# Shaping an antibody against Escherichia coli ImpC

Our target is the Escherichia coli protein ImpC: MIRIEILFDRQSTKNLKSGTLQALQNEIEQRLKPHYPEIWLRIDQGSAPSVSVTGARNDKDKERILSLLEEIWQDDSWLPAA

We start from this antibody Fv: VH: QVQLQESGPGLVKPSETLSLTCTVSGFSVDELNLHWVRQAPGKGLEWLGVITFIQLASYNTPFTSRLTISVDTSKNQFSLKLSSVTAADTAVYYCARTKKRAFEHWGQGTLVTVSS VL: EIVLTQSPDFQSVTPKEKVTITCRASQSVSSNLHWYQQKPDQSPKLLIKHASTLQSGIPSRFSGSGSGTDFTLTINSLEAEDAATYYCQQGYSTPYTFGQGTKLEIK

Predicted structure:
């Protein structure tokens, strides 16, 4: 089972629009589940920002998952309206 | 109106750290993806990196060991630190923001010269 | 890394003529290709976003077309103020990359 954990810096995220973390979870699931139908995803606040991917079968799959996550950060179309 | 303004020293000695700040107005630094782009004299544009609205940074490959981009939301600023500079780092440095991955707004640019 | 190759590198043109600049990507960027104008000692200015959408405030003599790997910027009836260097940029994936630039001069 692939495990994805995304932690946001608590101090840095206090101004995030309502629903942003849920929208992020939905976008990750939409983009990854066609390729990786069984994923465990946690999005939460922590002391520092981090992205962790574990349980991938090999380094190639891990790199592919990290690349898909990066595409999501760079695509602002899924963010809640202002 | 949206504005970005670079500030920092124009002269940096080799081996030291280049440090620049971009002050932003007309939007909050935690709303959009914010970038640094540079242009060596007489050369083209080179993307350095981005800090995303969730404050995760991504850097162009040649810079991953030397470049740090960070945000100060209380001052509505984001910054660049480039360590171990050489003459090859002499350039005009731009801060910029994207919307839907296009660079819609740019600062005026600041020339940084790396020289003894 | 996605390499963008512009053509030509340099062109000297007569006012009122049509100018065409091309940008070829080393792999598909879909429509995530954007065009900028840069005059000496100025920051770049966005002209065309997403291959074909004219940015607000840009004269209608500028247009863009293309998708995938092959893109074109067109200036219909060149004006003297259009003398500048033009860059394409892909926003499809990081690292974002720029073409090497096309310098236009007025004859």
């Amino acid at each position: 089972m692939i495990r994805i954990e995304i932690l946001f810096d608590r101090q840095s995220t206090k101004n995030l629009k309502s629903g942003t973390l849920q929208a992020l979870q939905n976008e990750i699931e939409q983009r990854l589940k066609p390729h990786y139908p069984e994923i465990w995803l946690r999005i939460d606040q922590g002391s520092a920002p981090s992205v962790s991917v574990t349980g991938a079968r090999n380094d190639k799959d891990k790199e592919r998952i990290l690349s898909l996550l990066e595409e999501i950060w760079q695509d602002d179309s899924w963010l809640p309206a202002a | 109106q949206v504005q970005l303004q670079e500030s920092g020293p124009g002269l940096v000695k080799p081996s030291e750290t280049l440090s620049l700040t971009c002050t932003v107005s007309g939007f909050s630094v935690d709303e959009l993806n914010l970038h640094w782009v540079r242009q060596a004299p007489g050369k083209g544009l080179e993307w350095l990196g981005v800090i995303t609205f969730i404050q995760l940074a991504s850097y162009n490959t040649p810079f991953t060991s030397r470049l740090t981009i960070s945000v100060d939301t209380s001052k509505n600023q984001f910054s660049l630190k480039l360590s171990s500079v050489t003459a090859a780092d002499t350039a005009v440095y731009y801060c910029a923001r994207t919307k839907k991955r296009a660079f819609e707004h740019w600062g005026q640019g600041t020339l940084v010269t790396v020289s003894s | 890394e996605i390499v963008l190759t512009q053509s030509p590198d340099f062109q000297s043109v007569t006012p009122k003529e049509k100018v065409t600049i091309t940008c070829r990507a080393s792999q598909s960027v879909s429509s995530n290709l954007h065009w900028y104008q840069q005059k000496p000692d100025q920051s770049p200015k966005l002209l065309i976003k997403h291959a074909s959408t004219l940015q607000s405030g840009i004269p209608s003599r500028f247009s863009g077309s293309g998708s995938g790997t092959d893109f074109t910027l067109t200036i219909n009836s060149l004006e003297a103020e259009d003398a500048a260097t033009y860059y394409c940029q892909q926003g499809y994936s990081t690292p974002y990359t720029f073409g090497q630039g096309t310098k236009l001069e007025i004859k």

The site on ImpC combines helical stretches around Ser12 and Trp73, strand residues such as Phe8 and Val51, and loops that include Pro49 and Asp75 through Pro80. Numbering is sequential along each chain, with no antibody scheme applied. Every structure and binding change here is computed rather than measured.

We compare each variant with the baseline, the best design so far. Initially that is the starting antibody, which the model cannot place reliably on the target.

## Heavy-chain Asp30Gln and Ile54Tyr

For heavy-chain Asp30Gln with Ile54Tyr, the model predicts impaired binding. The first removes a negative charge from CDR-H1, and the second puts a larger, aromatic side chain in CDR-H2. Neither design docks convincingly, so contacts cannot tell us why, and we keep the starting baseline.

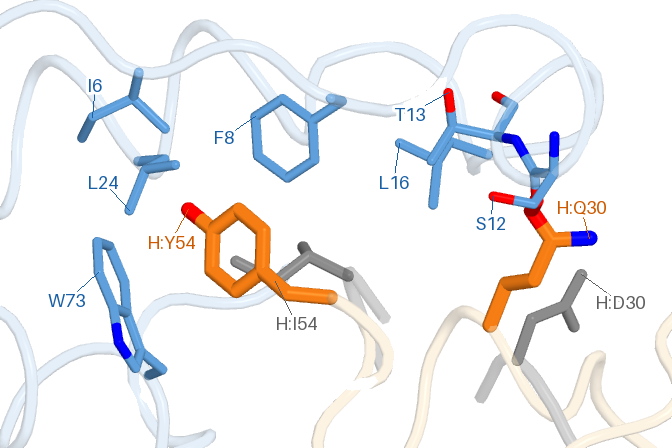
Heavy-chain Asp30Gln and Ile54Tyr, with old side chains in gray, new ones in orange, and target residues including Phe8, Ser12, Leu16 and Trp73 in blue. Each close-up shows one of several predicted models, with close polar atoms joined by dashes; only those that persist from model to model count as bonds in the text.

## Heavy-chain Lys99Tyr

The predicted affinity of the heavy-chain Lys99Tyr variant comes out behind the baseline. A flexible, positive side chain in CDR-H3 becomes a neutral ring. The antibody's placement remains uncertain, leaving the result unexplained, and lysine stays.

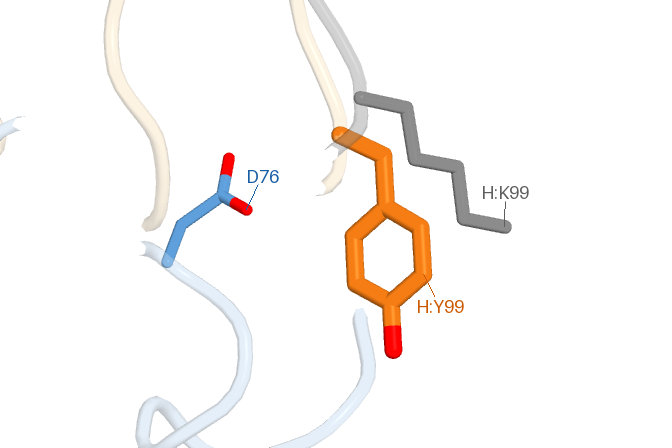
Heavy-chain Lys99Tyr, shown with target Asp76.

## Heavy-chain Gln55Ile and Arg101Gly

With heavy-chain Gln55Ile and Arg101Gly, the modelled complex seems about as tightly bound. CDR-H2 trades an amide for a hydrocarbon, while CDR-H3 loses a long, charged side chain. Without a dependable structure, we cannot distinguish two harmless substitutions from two that cancel. Neither is kept.

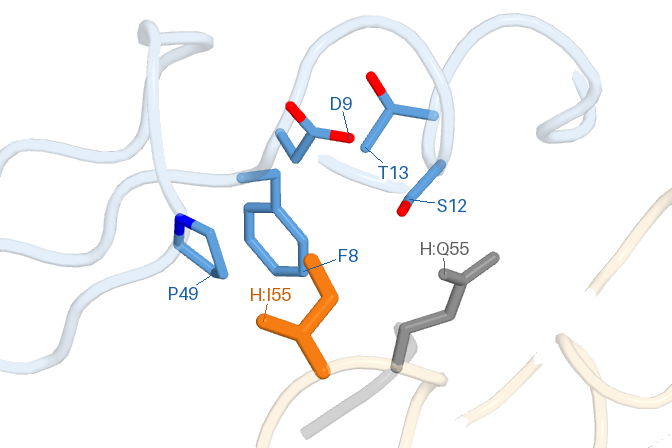
Heavy-chain Gln55Ile, with target Phe8, Asp9, Ser12, Thr13 and Pro49.

## Heavy-chain Asp30Ser

The model reports slightly improved binding for heavy-chain Asp30Ser. Where the placement was uncertain, we now have an interface to read, and the serine hydrogen bonds to the backbone of target Asn15. A small, neutral hydroxyl may fit against that helix more easily than a carboxylate. This becomes our baseline.

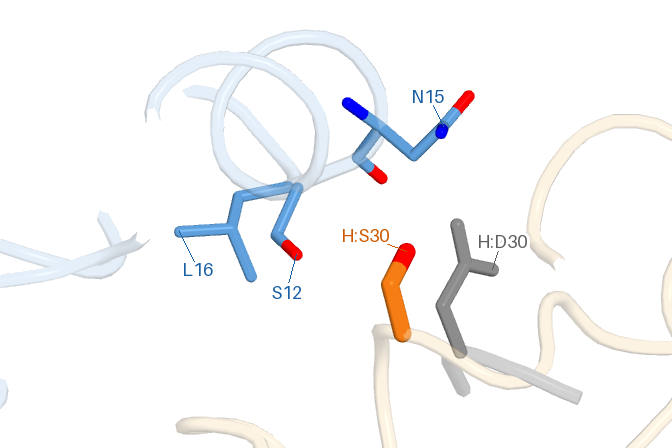
Heavy-chain Asp30Ser, with target Ser12, Asn15 and Leu16.

## Heavy-chain Glu31Gln

In computed affinity, heavy-chain Glu31Gln comes out roughly even with the baseline. The CDR-H1 glutamate rests against target Lys17, and glutamine offers a similar shape without the charge. The tie suggests that the charge is not essential at this stage, although the variant cannot be placed with confidence. We keep glutamate.

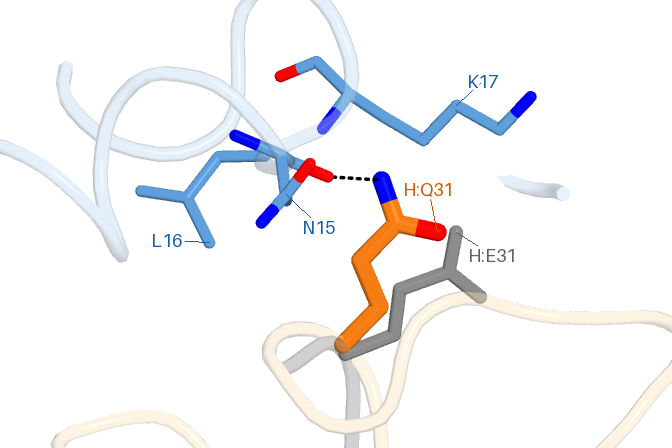
Heavy-chain Glu31Gln, with target Asn15, Leu16 and Lys17.

## Heavy-chain Val50His

With heavy-chain Val50His, the predicted complex seems about as tight as before. This CDR-H2 valine only grazes target Gln74, whereas histidine hydrogen bonds to target Glu70. But light-chain Thr94 loses its own bond to that glutamate, and heavy-chain Gln55 stops packing against target Ser12. The gain and losses may offset each other, and the baseline stands.

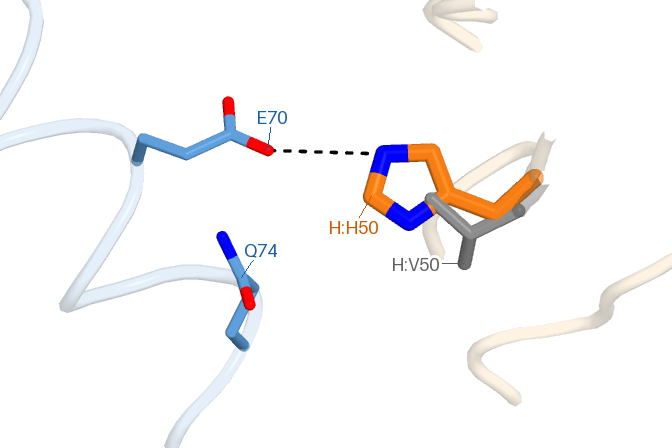
Heavy-chain Val50His, with target Glu70 and Gln74.

## Heavy-chain Arg101Asn

For heavy-chain Arg101Asn, the prediction is impaired binding. Although the arginine sits near the like charge of target Arg31, it lies against target Glu71 and Gln74 and hydrogen bonds to the Glu71 backbone. With asparagine, the docking becomes uncertain. The shorter side chain probably cannot reach that helix, and we retain arginine.

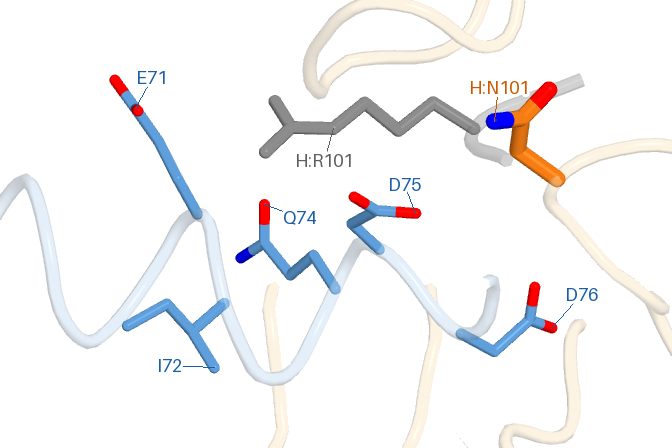
Heavy-chain Arg101Asn, with target residues including Glu71, Gln74 and Asp75.

## Heavy-chain Ser30Leu

The expected affinity of the heavy-chain Ser30Leu variant falls behind the baseline. Leucine's side chain cannot reproduce serine's hydrogen bond to the target Asn15 backbone, and the model no longer settles on a placement. This spot appears to prefer something small and polar, so serine stays.

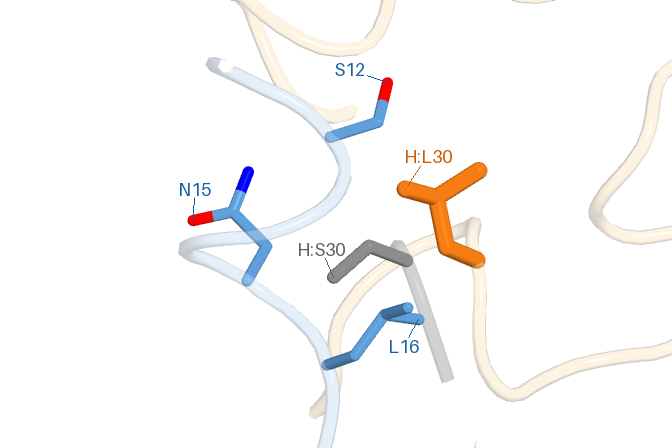
Heavy-chain Ser30Leu, with target Ser12, Asn15 and Leu16.

## Heavy-chain Gln55Arg and light-chain Thr94Tyr

With heavy-chain Gln55Arg and light-chain Thr94Tyr, the modelled complex seems more tightly bound. Arginine keeps glutamine's contact with target Pro49 but gives up the hydrogen bond and packing at target Ser12, while heavy-chain Leu56 leaves that proline.

In CDR-L3, threonine's hydrogen bond to target Glu70 gives way to a tyrosine lying against target Glu70 and Gln74. These sit one helical turn apart, a spacing that may suit a broad ring. We cannot divide the credit, and both substitutions enter the baseline.

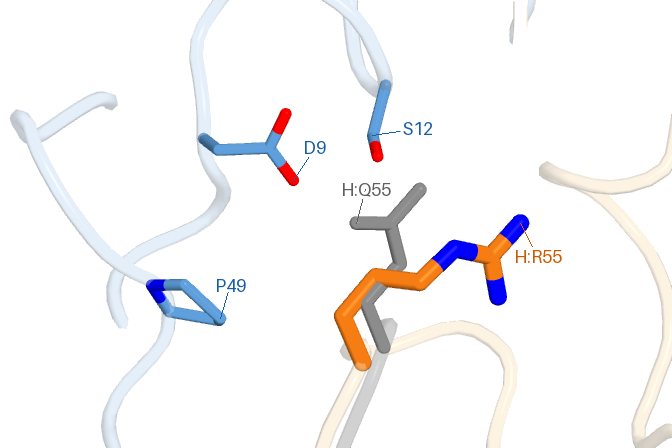
Heavy-chain Gln55Arg, with target Asp9, Ser12 and Pro49.

## Heavy-chain Thr98Lys and light-chain Ser93Asn

The model returns impaired binding for heavy-chain Thr98Lys with light-chain Ser93Asn. Beforehand, the CDR-H3 threonine just brushes target Asp76, and the CDR-L3 serine just brushes target Gln74. Afterwards there is no reliable arrangement to inspect. Lysine may be hard to accommodate at the loop's base, but either substitution could be responsible, and we drop both.

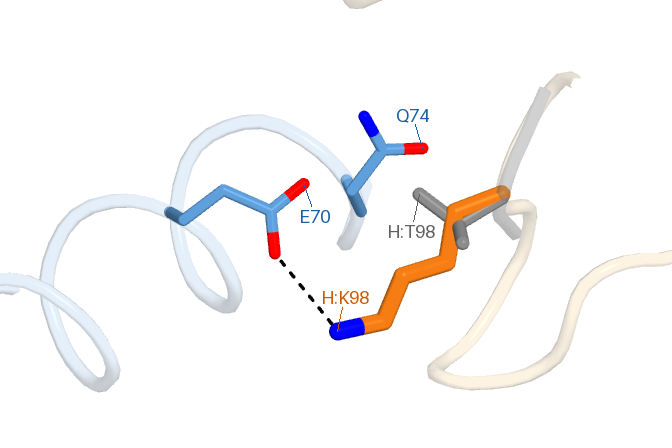
Heavy-chain Thr98Lys, with the old binder laid onto the new pose and target Glu70 and Gln74 drawn.

## Heavy-chain Ala57Thr and Lys99Tyr

In predicted affinity, heavy-chain Ala57Thr with Lys99Tyr comes out ahead of the baseline. Position 57, in CDR-H2, makes no consistent target contact either way. At 99, lysine hardly reaches target Asp76, whereas tyrosine packs against both Asp76 and Ser77. Hydrogen bonds also appear from heavy-chain Asn33 to target Asp76 and from heavy-chain Arg55 to target Ser12.

Remember that Lys99Tyr alone fares worse in the starting antibody. Perhaps the ring needs an established interface, or perhaps threonine helps indirectly. We carry both forward.

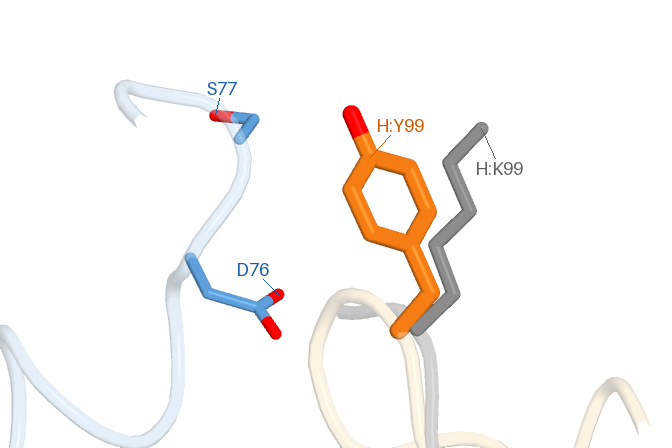
Heavy-chain Lys99Tyr, with target Asp76 and Ser77.

## Heavy-chain Lys100Asp

With heavy-chain Lys100Asp, the computed complex seems more loosely bound. This CDR-H3 position keeps its backbone hydrogen bond to target Asp76 but loses its packing against target Ser77. It also brings a negative charge close to target Asp75 and Asp76, where repulsion is likely. Elsewhere, heavy-chain Glu31 lets go of target Leu16 and Lys17. We keep lysine.

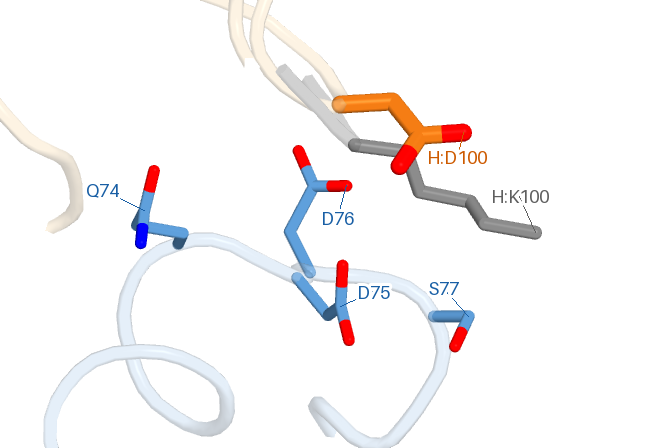
Heavy-chain Lys100Asp, with target Gln74, Asp75, Asp76 and Ser77.

## Heavy-chain Ser58Arg

For heavy-chain Ser58Arg, the model predicts improved binding. Serine has no lasting target contact from this CDR-H2 position, but arginine forms a salt bridge with target Glu70, apparently supplying both the reach and the complementary charge. Heavy-chain Phe53 also gains contact with target Leu79, while heavy-chain Glu31 loses target Leu16. Arginine joins the baseline.

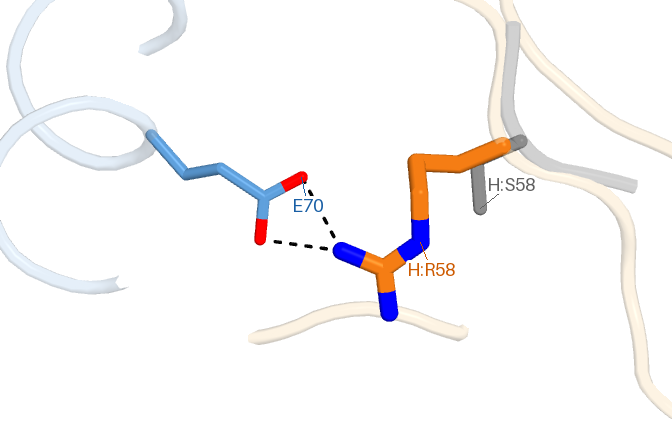
Heavy-chain Ser58Arg, shown with target Glu70.

## Light-chain Tyr94Gln

The computed affinity of the light-chain Tyr94Gln variant comes out far behind the baseline. Glutamine still meets target Gln74 but no longer covers Glu70. Amid other rearrangements, hydrogen bonds disappear between heavy-chain Asn33 and target Asp76 and between heavy-chain Arg55 and target Ser12. This single substitution suggests that the ring's breadth matters, and tyrosine stays.

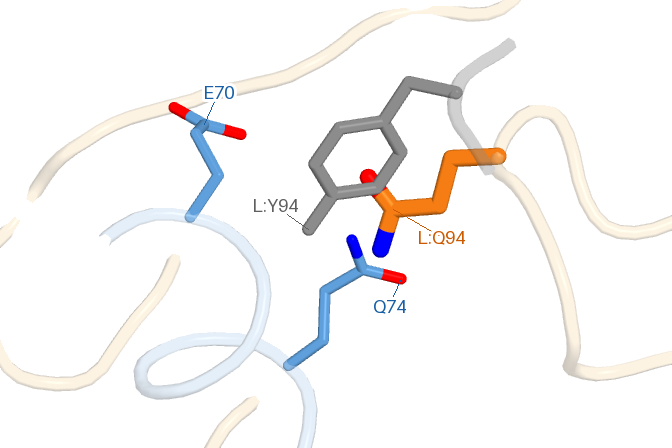
Light-chain Tyr94Gln, with target Glu70 and Gln74.

## Heavy-chain Ser30Asn and Arg58Asn

With heavy-chain Ser30Asn and Arg58Asn, the modelled complex seems far more loosely bound. Position 30 still rests against target Asn15, but position 58 loses its salt bridge to target Glu70. Heavy-chain Arg101 also loses the salt bridge it has by now formed with target Asp75. Lost charge pairing is a plausible cause, though we cannot clear position 30. We take neither substitution.

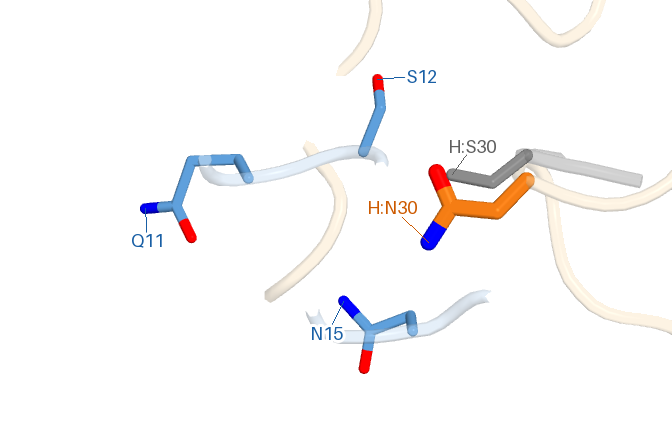
Heavy-chain Ser30Asn, with target Gln11, Ser12 and Asn15.

## Heavy-chain Lys100Ser

The prediction for heavy-chain Lys100Ser is greatly impaired binding. Again the backbone bond to target Asp76 survives while packing against target Ser77 disappears, and neighbouring heavy-chain Tyr99 stops packing against that aspartate. Serine is neutral, so repulsion cannot be the whole story at this position. Both replacements suggest that lysine's length, perhaps with its positive charge, suits this acidic loop. The baseline holds.

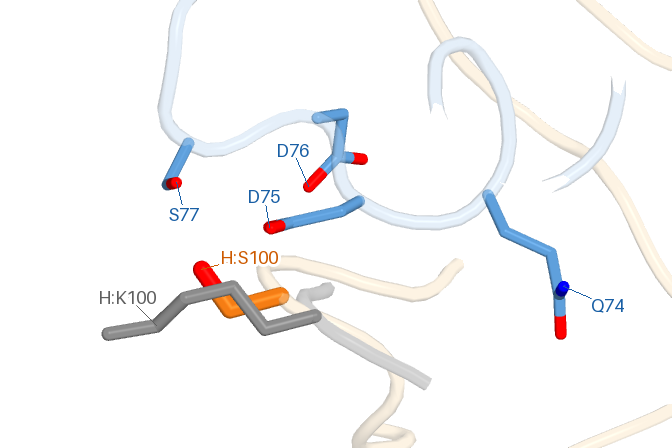
Heavy-chain Lys100Ser, with target Gln74 through Ser77.

## Heavy-chain Arg101Lys

In expected affinity, heavy-chain Arg101Lys falls far behind the baseline. Arginine hydrogen bonds to target Gln74 and forms a salt bridge with target Asp75. Lysine still lies against Gln74, but loses the hydrogen bond and pairs with target Glu71 instead. Notice that the charge is unchanged: in this interface, arginine's flat, branched guanidinium group seems to matter too. We keep it.

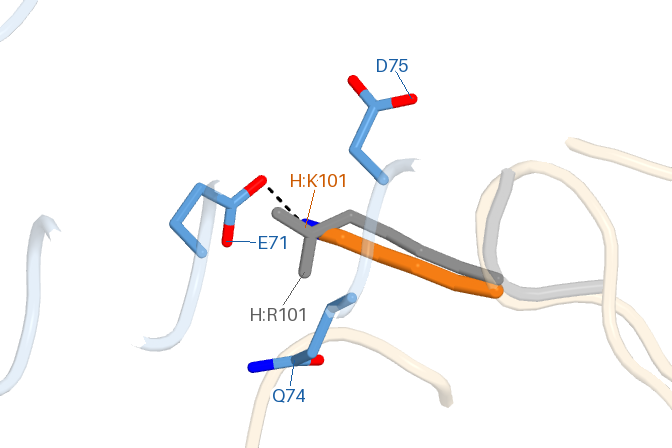
Heavy-chain Arg101Lys, with target Glu71, Gln74 and Asp75.

## Heavy-chain Ser28His and light-chain Ser93Lys

With heavy-chain Ser28His and light-chain Ser93Lys, the predicted complex seems more loosely bound. In CDR-H1, histidine turns a glancing contact with target Asn15 into packing. The lysine skims target Gln74, where serine had no steady partner. However, heavy-chain Tyr99 loses target Ser77, and heavy-chain Arg101 loses its bridge to target Asp75. Extra bulk at the edges may unsettle CDR-H3, and we leave both substitutions behind.

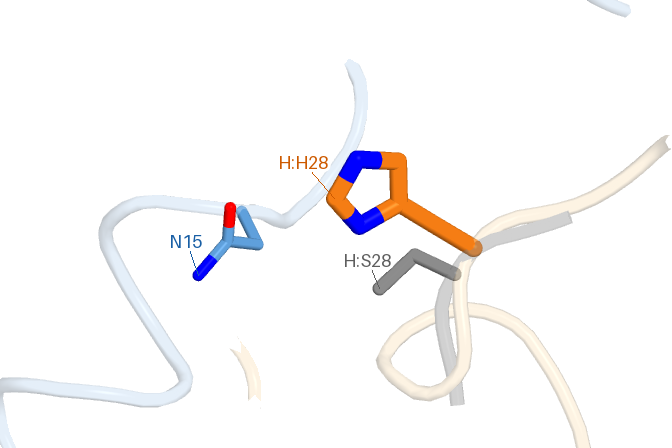
Heavy-chain Ser28His, shown with target Asn15.

## Heavy-chain Thr52Leu

For heavy-chain Thr52Leu, the model reports improved binding. The CDR-H2 threonine scarcely reaches target Trp73, while leucine packs against it, plausibly because a longer hydrocarbon better covers the indole ring. Light-chain Tyr94 also gains a hydrogen bond to target Glu70. Among the losses are hydrogen bonds from heavy-chain Asn33 to target Asp76 and from heavy-chain Arg101 to target Gln74, so neither appears indispensable. We adopt leucine.

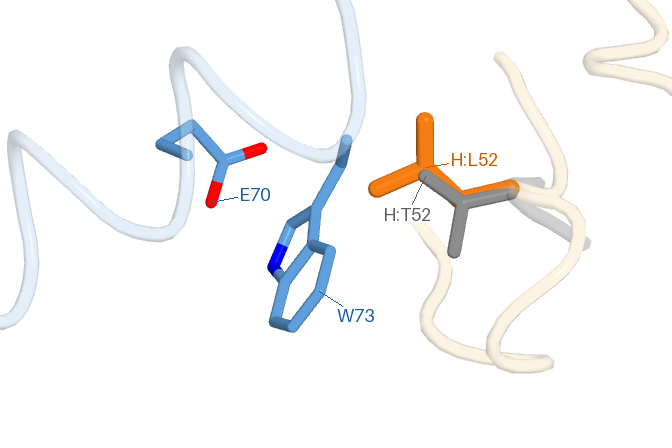
Heavy-chain Thr52Leu, with target Glu70 and Trp73.

## The resulting design

Our best design carries heavy-chain Asp30Ser, Thr52Leu, Gln55Arg, Ala57Thr, Ser58Arg and Lys99Tyr, plus light-chain Thr94Tyr. It is predicted to bind far better than the starting antibody, through a confidently modelled interface.

Here is its sequence: VH: QVQLQESGPGLVKPSETLSLTCTVSGFSVSELNLHWVRQAPGKGLEWLGVILFIRLTRYNTPFTSRLTISVDTSKNQFSLKLSSVTAADTAVYYCARTYKRAFEHWGQGTLVTVSS VL: EIVLTQSPDFQSVTPKEKVTITCRASQSVSSNLHWYQQKPDQSPKLLIKHASTLQSGIPSRFSGSGSGTDFTLTINSLEAEDAATYYCQQGYSYPYTFGQGTKLEIK

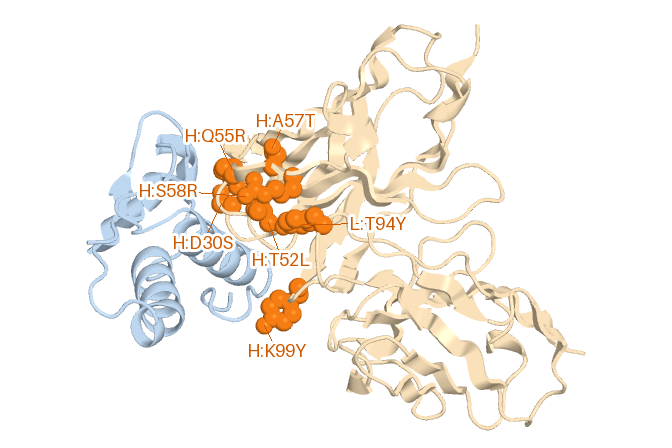
The whole final complex, with the target in pale blue, the binder in pale orange, and side chains that differ from the start as orange spheres.

## What ImpC wants from a binder

So what do the predictions favor? First, long, positive side chains facing the target's acidic stretch. Heavy-chain Arg58 pairs with target Glu70, heavy-chain Arg101 pairs with target Asp75, and heavy-chain Lys100 lies along target Asp76 and Ser77.

Second, they favor broad packing surfaces. Light-chain Tyr94 spans target Glu70 and Gln74, and heavy-chain Leu52, Phe53 and Ile54 gather around target Trp73. Heavy-chain Tyr99 covers target Asp76 and Ser77, though its benefit is never isolated.

Third, they favor polar partners around target Ser12 through Thr20, including a small serine at heavy-chain 30. Heavy-chain Glu31 and Arg55 hydrogen bond in this region, with less evidence that those exact residues are needed.

The predictions argue against bulk at heavy-chain 30, short or acidic side chains at heavy-chain 100, and giving up the ring at light-chain 94. Once the interface has formed, they also argue against replacing heavy-chain Arg101, even with lysine.